# Substitutions at the interface of a minibinder and a DUF427 protein

The surface covered by the binder on its target, a bacterial DUF427 domain-containing protein, consisted of loops and strands together with the N-terminal segment. It was rich in aromatic residues and prolines, with charged side chains among them. The binder was a helical minibinder of 66 residues. All structures and binding effects described here were predicted by computation, and none was measured.

Target sequence: MSKPRLQPGPDHPITITPTGGRVTVTAGGTVVADTANALTLQEASYPPVQYIPLADVDRSLLTRSDKQTYCPYKGDAGYYSLPGAADAVWEYTDPYDAVAGIRGHVAFYPDKVELRIADRTAAG

Starting binder sequence: GSEEERRLRREFREWFEYVVGPKVEDYPPFAIARVLRLFRLWKRGILSENEFVRLAYRFARPYYRH

The predicted pose of the binder on its target:
Amino acid sequence: MSKPRLQPGPDHPITITPTGGRVTVTAGGTVVADTANALTLQEASYPPVQYIPLADVDRSLLTRSDKQTYCPYKGDAGYYSLPGAADAVWEYTDPYDAVAGIRGHVAFYPDKVELRIADRTAAG
Amino acid sequence: GSEEERRLRREFREWFEYVVGPKVEDYPPFAIARVLRLFRLWKRGILSENEFVRLAYRFARPYYRH
């Protein structure tokens, strides 16, 4: 059975926009990511999700997990664990065209990390 | 009957673990019950596959966050 695929639309909108400010992720007092290049994914009425470039993550803290999930709008997601936080990080390595912008980015479960977003400043 | 119900639940578990990925036991029972109810409607021809998937995703999304 092939996995079902859905397109975003008026019933289920998905937008991806630059967050515009510094995003910092910490876990157990350790900085996991610090970036000015995060994307905000807004999906329907759900809370927004920060997608952080994998290049701005401390990859030495990531352990690849065997966990996989599927989103009919985004594709297959794989996972990483952080020290003390199993499966805390997800990634769509081959996202569907409608959300292609999150390729190369990861997201974090807000109950497993501390994520902070600073207001955009005049970085000039 | 009960044999038909056992077959339906087996098919649901197979679909869920193939399409969603994690074991059904990793989710709250009430969320699984909602998705199973929708699955039953799909298999009876009341919902199309796309209607089923859209509704299942909408109702179960908080419990399968990504």
């Amino acid at each position: 059975m092939s996995k079902p695929r859905l397109q975003p639309g008026p019933d289920h909108p998905i937008t991806i926009t630059p967050t515009g400010g510094r995003v910092t992720v910490t876990a157990g007092g350790t900085v996991v990511a610090d970036t000015a290049n995060a994307l905000t994914l807004q999906e329907a009425s759900y809370p927004p999700v920060q997608y952080i470039p994998l290049a701005d993550v401390d990859r030495s803290l990531l352990t690849r997990s065997d966990k996989q999930t599927y989103c009919p709008y985004k594709g297959d997601a794989g996972y990483y664990s952080l020290p003390g936080a199993a499966d805390a990080v997800w990634e769509y390595t081959d996202p569907y065209d409608a959300v292609a912008g999150i390729r190369g980015h990861v997201a974090f479960y807000p109950d497993k990390v501390e994520l902070r977003i600073a207001d955009r400043t005049a970085a000039g | 009957g009960s044999e038909e119900e056992r077959r339906l639940r087996r098919e649901f578990r197979e679909w869920f673990e193939y399409v969603v990925g994690p074991k059904v036991e990793d989710y709250p029972p009430f969320a699984i019950a909602r998705v199973l109810r929708l699955f039953r409607l799909w298999k009876r021809g009341i919902l199309s596959e796309n209607e089923f998937v859209r509704l299942a995703y909408r109702f179960a999304r908080p419990y399968y966050r990504h």

Each mutant was made from and compared with the baseline, the best design up to that point. Substitutions were always in the binder.

## Helix 3 and the C-terminal tail

The first mutant combined N to Y at position 50 with H to Y at position 66 and was predicted to bind about as tightly as the starting design. Position 50, in helix 3, still rested against target L6. In the tail, Y66 kept the histidine's contact with target W90 but lost those with T69, C71 and Y92, without evident net cost. Neither substitution was kept.

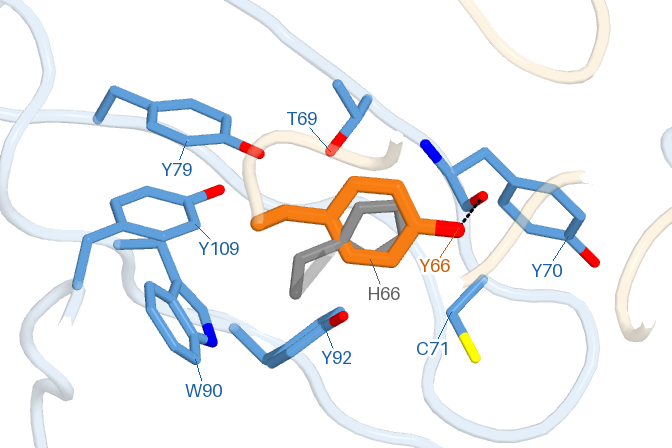
H to Y at position 66 near target T69, C71, W90 and Y92, with the old side chain gray, the new one orange and target residues blue. Only one of the repeated predictions is pictured each time, with dashes for its possible hydrogen bonds; the text counts only contacts that most of the models share.

E to R at position 49 with R to A at position 54 left predicted binding essentially unchanged. Both original side chains only grazed the target. R49 gained a hydrogen bond to the backbone of target S2 and packed against P4, while binder R61 lost its salt bridge to target E43. Gains and losses may have cancelled, and the baseline stood.

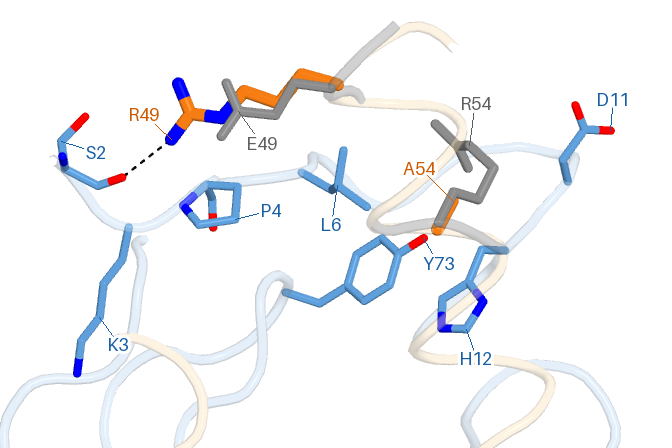
E to R at position 49 and R to A at 54, near target S2, P4, L6 and D11.

Four substitutions, E to F at position 49, V to A at 53, R to K at 54 and R to T at 65, made little difference to predicted binding and were dropped. F49 lay against target K3 and P4, and K54 paired with target D11, but the smaller A53 no longer reached target L6 or P72. T65 traded contacts with target Y109 and D111 for a hydrogen bond to the Y70 backbone.

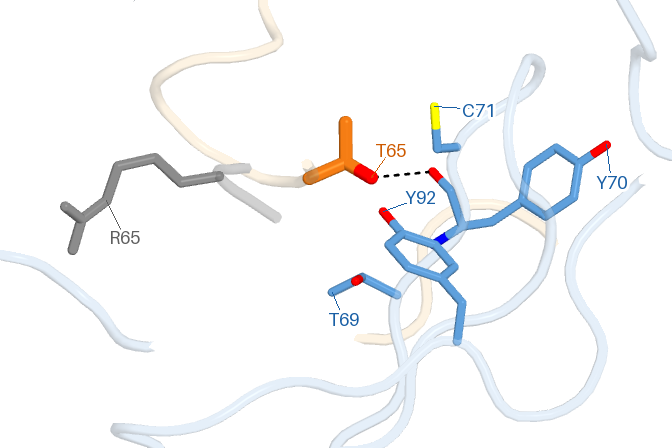
R to T at position 65 near target T69, Y70, C71 and Y92, with the old binder laid onto the new pose.

## Around the target's K67 to Y70 segment

With V to R at position 20 and N to E at position 50, the binder was predicted to bind far more tightly, and this mutant became the baseline. Position 20 kept its backbone hydrogen bond to target Y70, which requires no particular side chain. E50 drew away from target L6, and binder R65 gained contact with target P110. These modest changes did not explain so large a gain.

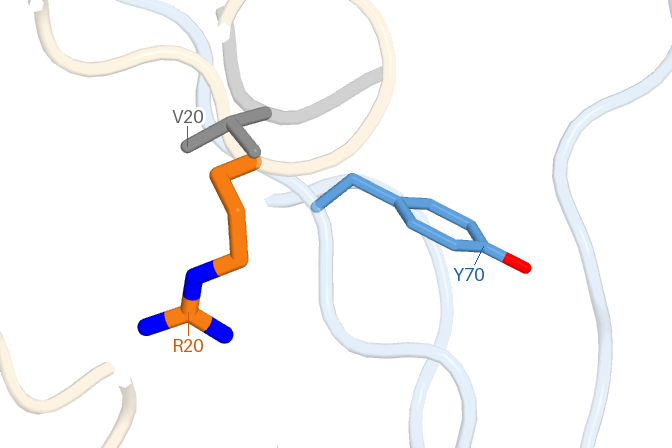
V to R at position 20 beside target Y70.

The next mutant carried R to V at position 20, D to E at 26, Y to H at 64 and R to P at 65. It was predicted to bind more tightly and replaced the baseline. The longer E26 reached target K67 to form a salt bridge, H64 preserved the tyrosine's contacts with that lysine, and P65 kept the backbone hydrogen bond to target Y109. Proline may have stiffened the tail, although its effect was not isolated. Arginine at position 20 was evidently dispensable here.

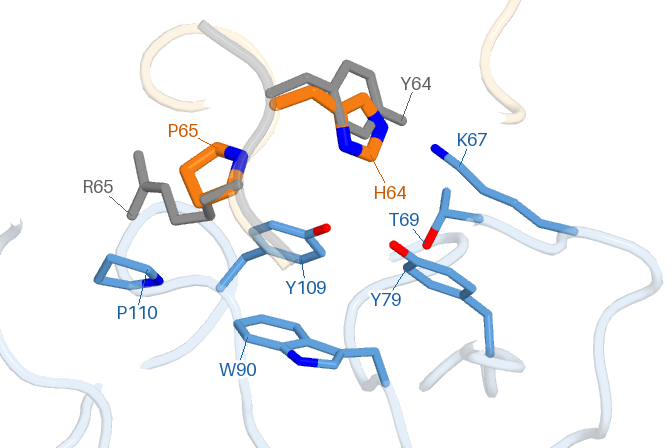
R to P at position 65 and Y to H at 64, near target K67, W90, Y109 and P110.

Tighter binding was predicted for P to E at position 22 with F to V at position 59, and both were carried forward. E22 retained the proline's contact with target T69 and took over the salt bridge to target K67 from binder E26. Binder R61 also regained its pairing with target E43, lost in the preceding step. An acid at position 22 plausibly suited the lysine, though V59, which had no steady target contact, could have helped indirectly.

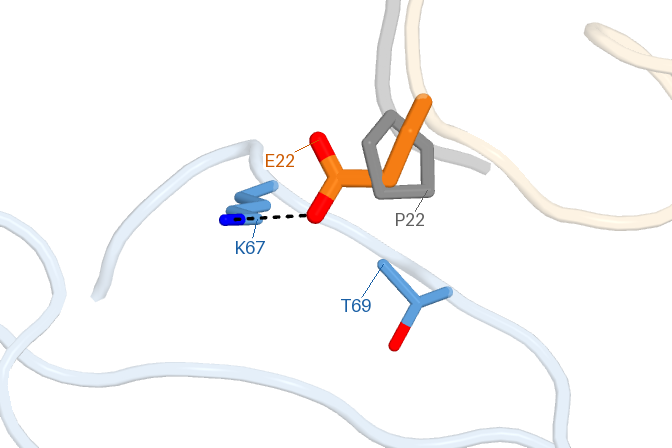
P to E at position 22 beside target K67 and T69.

## The target's E43 region and positions away from the interface

V to I at position 20 with R to D at position 61 gave a mutant predicted to bind far more weakly. I20 kept the backbone bond to target Y70. D61 still touched target Y46 but lost the salt bridge to E43, and the binder's tail lost several contacts. Repulsion between the two acids was a plausible cause, and the mutant was discarded.

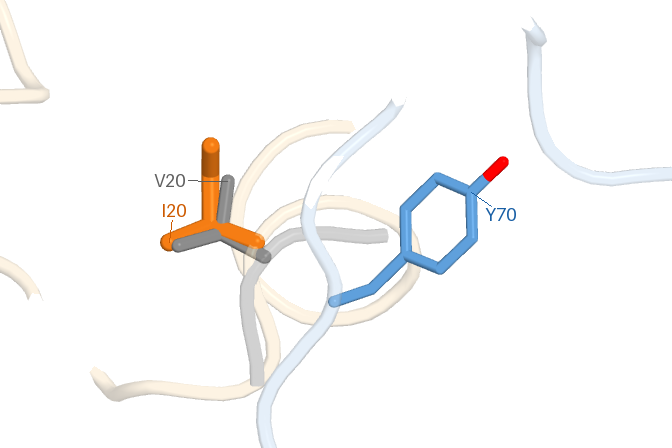
V to I at position 20 beside target Y70.

After I to M at position 32 and E to Q at position 51, predicted binding was about the same. Neither position engaged the target steadily before or after, which probably accounted for the tolerance. The baseline was retained.

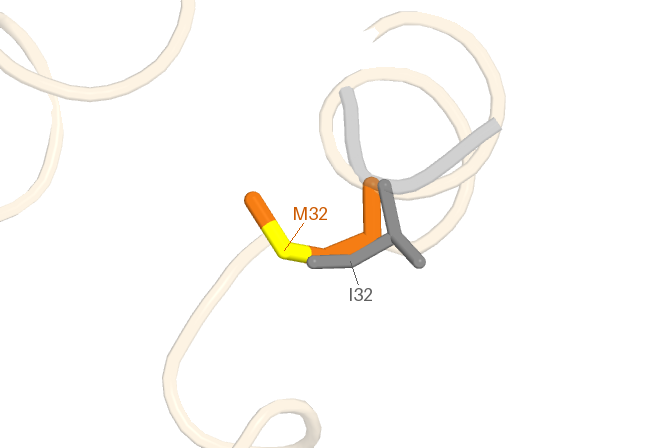
I to M at position 32, with no target residue close enough to be drawn.

Combining R to H at position 61 with P to R at position 65 produced no appreciable change in predicted binding, so neither was adopted. H61 stayed against target Y46 without the E43 salt bridge, while R65 kept the backbone bond to target Y109 and touched P47. The bridge thus appeared nonessential, suggesting that a largely neutral residue at position 61 was easier to accommodate than an acid.

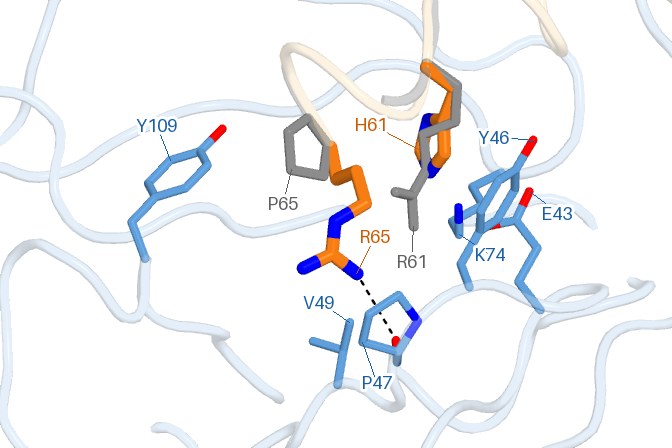
P to R at position 65 and R to H at 61, near target E43, Y46, P47 and Y109.

A mutant with E to K at position 22, E to Q at 50, R to W at 58 and R to N at 61 was predicted to bind far more weakly and was set aside. It could not be placed reliably on the target, so its contacts were unknown. The salt-bridge partners of target K67 and E43 had both been removed, and K22 may have repelled target K67.

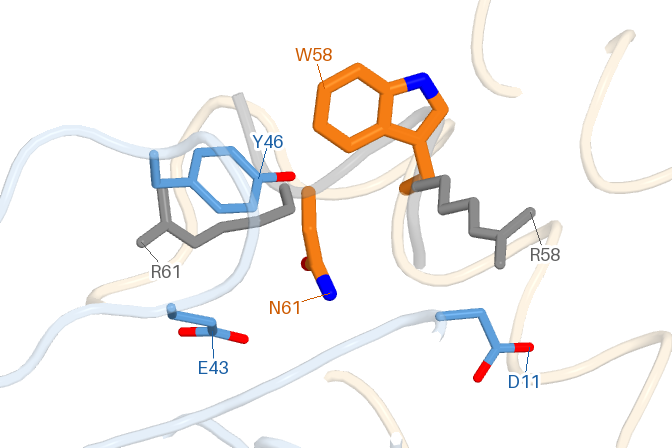
R to W at position 58 and R to N at 61, with target D11, E43 and Y46.

## The tail and the loop after helix 1

G to L at position 21 with H to V at position 66 weakened predicted binding greatly. L21 pressed against target Q68 and T69, which the glycine had only brushed. V66 touched target W90 and Y92 but lost the histidine's hydrogen bonds and its contacts with target T69 and C71. Either substitution could have been responsible, and neither was kept.

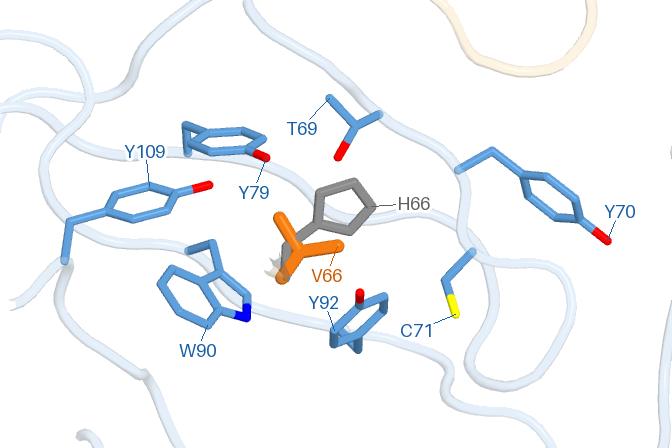
H to V at position 66 among target T69, C71, W90 and Y92.

When G to L at position 21 was paired with P to M at position 65, the mutant was predicted to bind far more weakly than the baseline, which remained in place. L21 again met target Q68 and T69, while M65 exchanged the contacts with target Y109 for packing against P110. The shared leucine suggested that this loop needed glycine's small size or backbone freedom, although it was never tested alone.

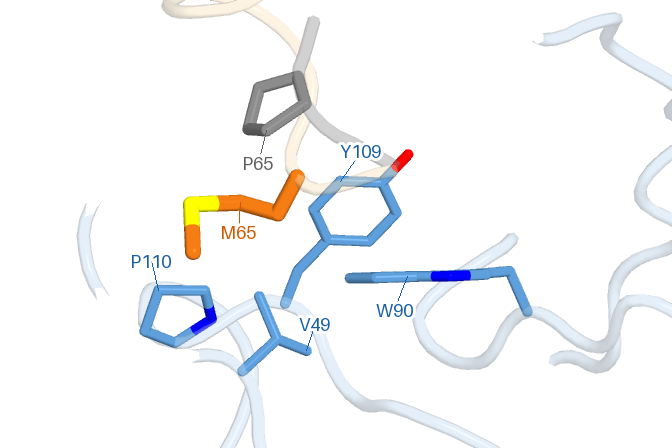
P to M at position 65 near target W90, Y109 and P110.

The mutant bearing F to E at position 30 and H to Q at position 66 was predicted to bind more weakly and was dropped. Position 30 had no steady target contact in either form. Q66 made backbone hydrogen bonds to target Y51 and K74 but gave up T69, C71, W90 and Y92, and binder P65 lost its bond to target Y109. A flat ring may have fitted this aromatic patch better than a flexible amide.

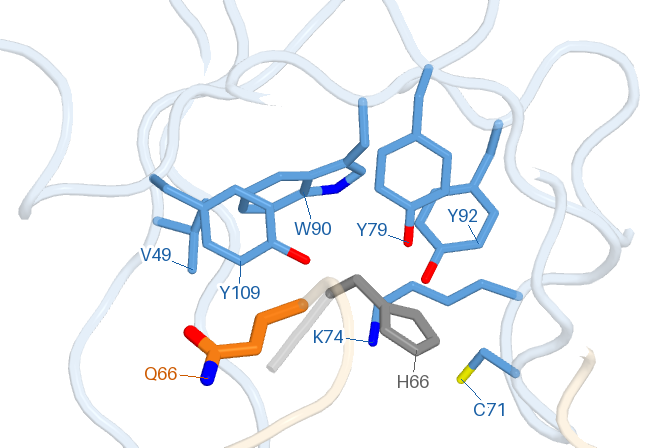
H to Q at position 66 near target C71, K74, W90 and Y92.

## The target's N-terminal segment and the binder's tail

V to L at position 19 together with V to K at position 53 led to far weaker predicted binding, leaving the baseline unchanged. L19 lost contact with target P4, and neighboring V20 lost its backbone bond to target Y70. K53 kept target P4 but not L6 or P72. Alanine had lost the same contacts in an earlier mutant without net penalty, so the lysine's charge or the disturbance around position 19 seemed the likelier cause.

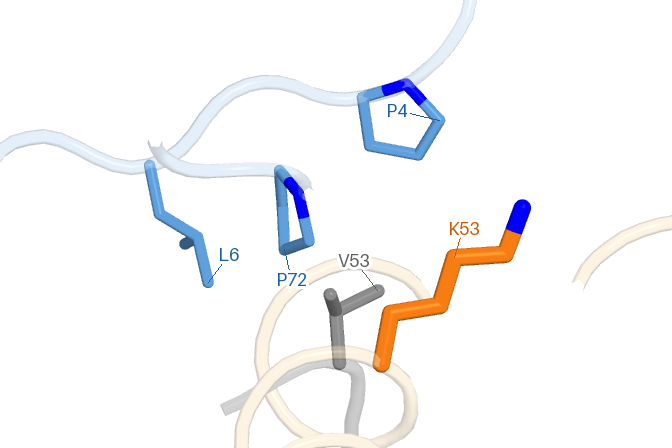
V to K at position 53 beside target P4, L6 and P72.

With V to W at position 19 and H to I at position 66, the binder was predicted to bind more weakly. The large W19 covered target K3, P4, Y70 and P72, but binder Y18 lost its hold on target M1. I66 touched target C71 and bonded through its backbone to K74 and Y92, losing W90 and the side-chain bond to Y92. The added packing apparently did not offset these losses, and the mutant was not retained.

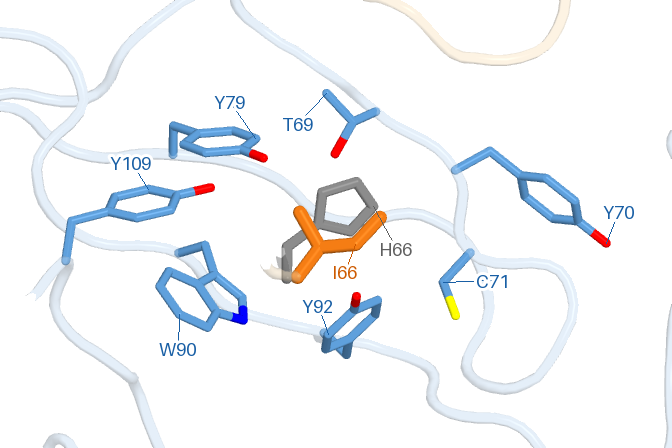
H to I at position 66 among target C71, W90 and Y92.

E to Y at position 49, A to L at 60, H to Y at 64 and P to R at 65 together gave much weaker predicted binding. Y49 packed against target M1 and P4, and Y64 engaged target Y70, but R65 lost the backbone bond to target Y109. Because arginine had been tolerated there before, the bulkier L60 or Y64 may have displaced the tail.

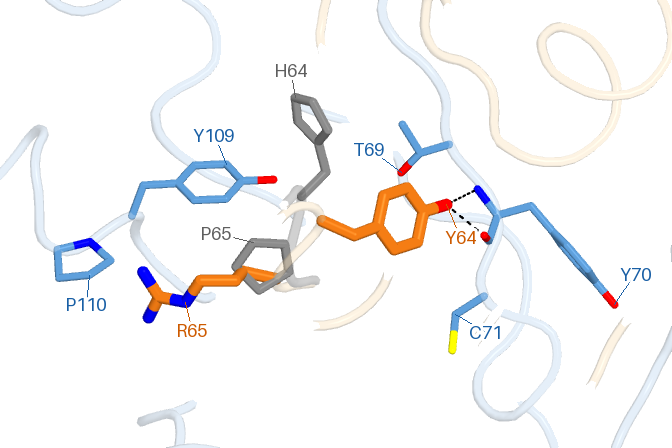
P to R at position 65 and H to Y at 64, near target Y70, Y109 and P110.

## The interface as a whole

The best design was the baseline established by P to E at position 22 and F to V at position 59. It also carried E50, E26, H64 and P65, and was predicted to bind far more tightly than the starting design, with a confidently modelled interface.

Final binder sequence: GSEEERRLRREFREWFEYVVGEKVEEYPPFAIARVLRLFRLWKRGILSEEEFVRLAYRVARPYHPH

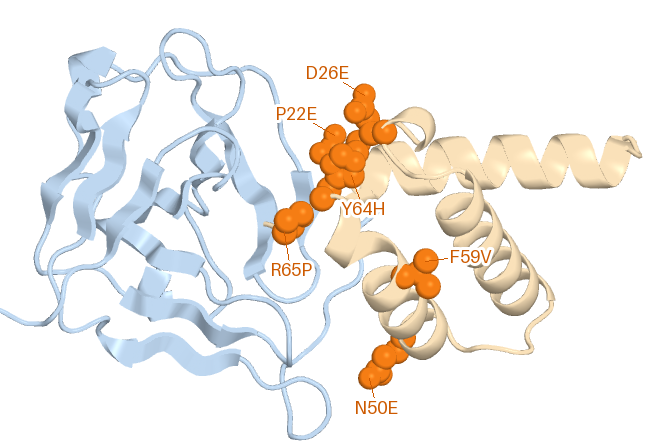
The final complex, with the target pale blue, the binder pale orange and side chains that differ from the start shown as orange spheres.

The predictions favored compact hydrophobic residues at binder positions 19 and 53, facing target P4, L6 and P72, and a backbone hydrogen bond from position 20 to target Y70. Two binder tyrosines were never varied but made extensive contacts, Y18 with target M1 and K3, and Y57 with target H12, E43 and C71 to Y73. The favored charges were an acid at position 22 for target K67 and arginine at 61 for target E43, with histidine tolerated at 61. Glutamate at 50 accompanied the largest gain, for unclear reasons. In the tail, the models favored a backbone bond from position 65 to target Y109 and histidine at 66 against target W90 and Y92.

The predictions disfavored mutants with leucine at 21, larger residues at 19, lysine at 22 or 53, aspartate at 61, or a nonaromatic residue at 66. Since every mutant combined substitutions, each of these single-position preferences remained an inference.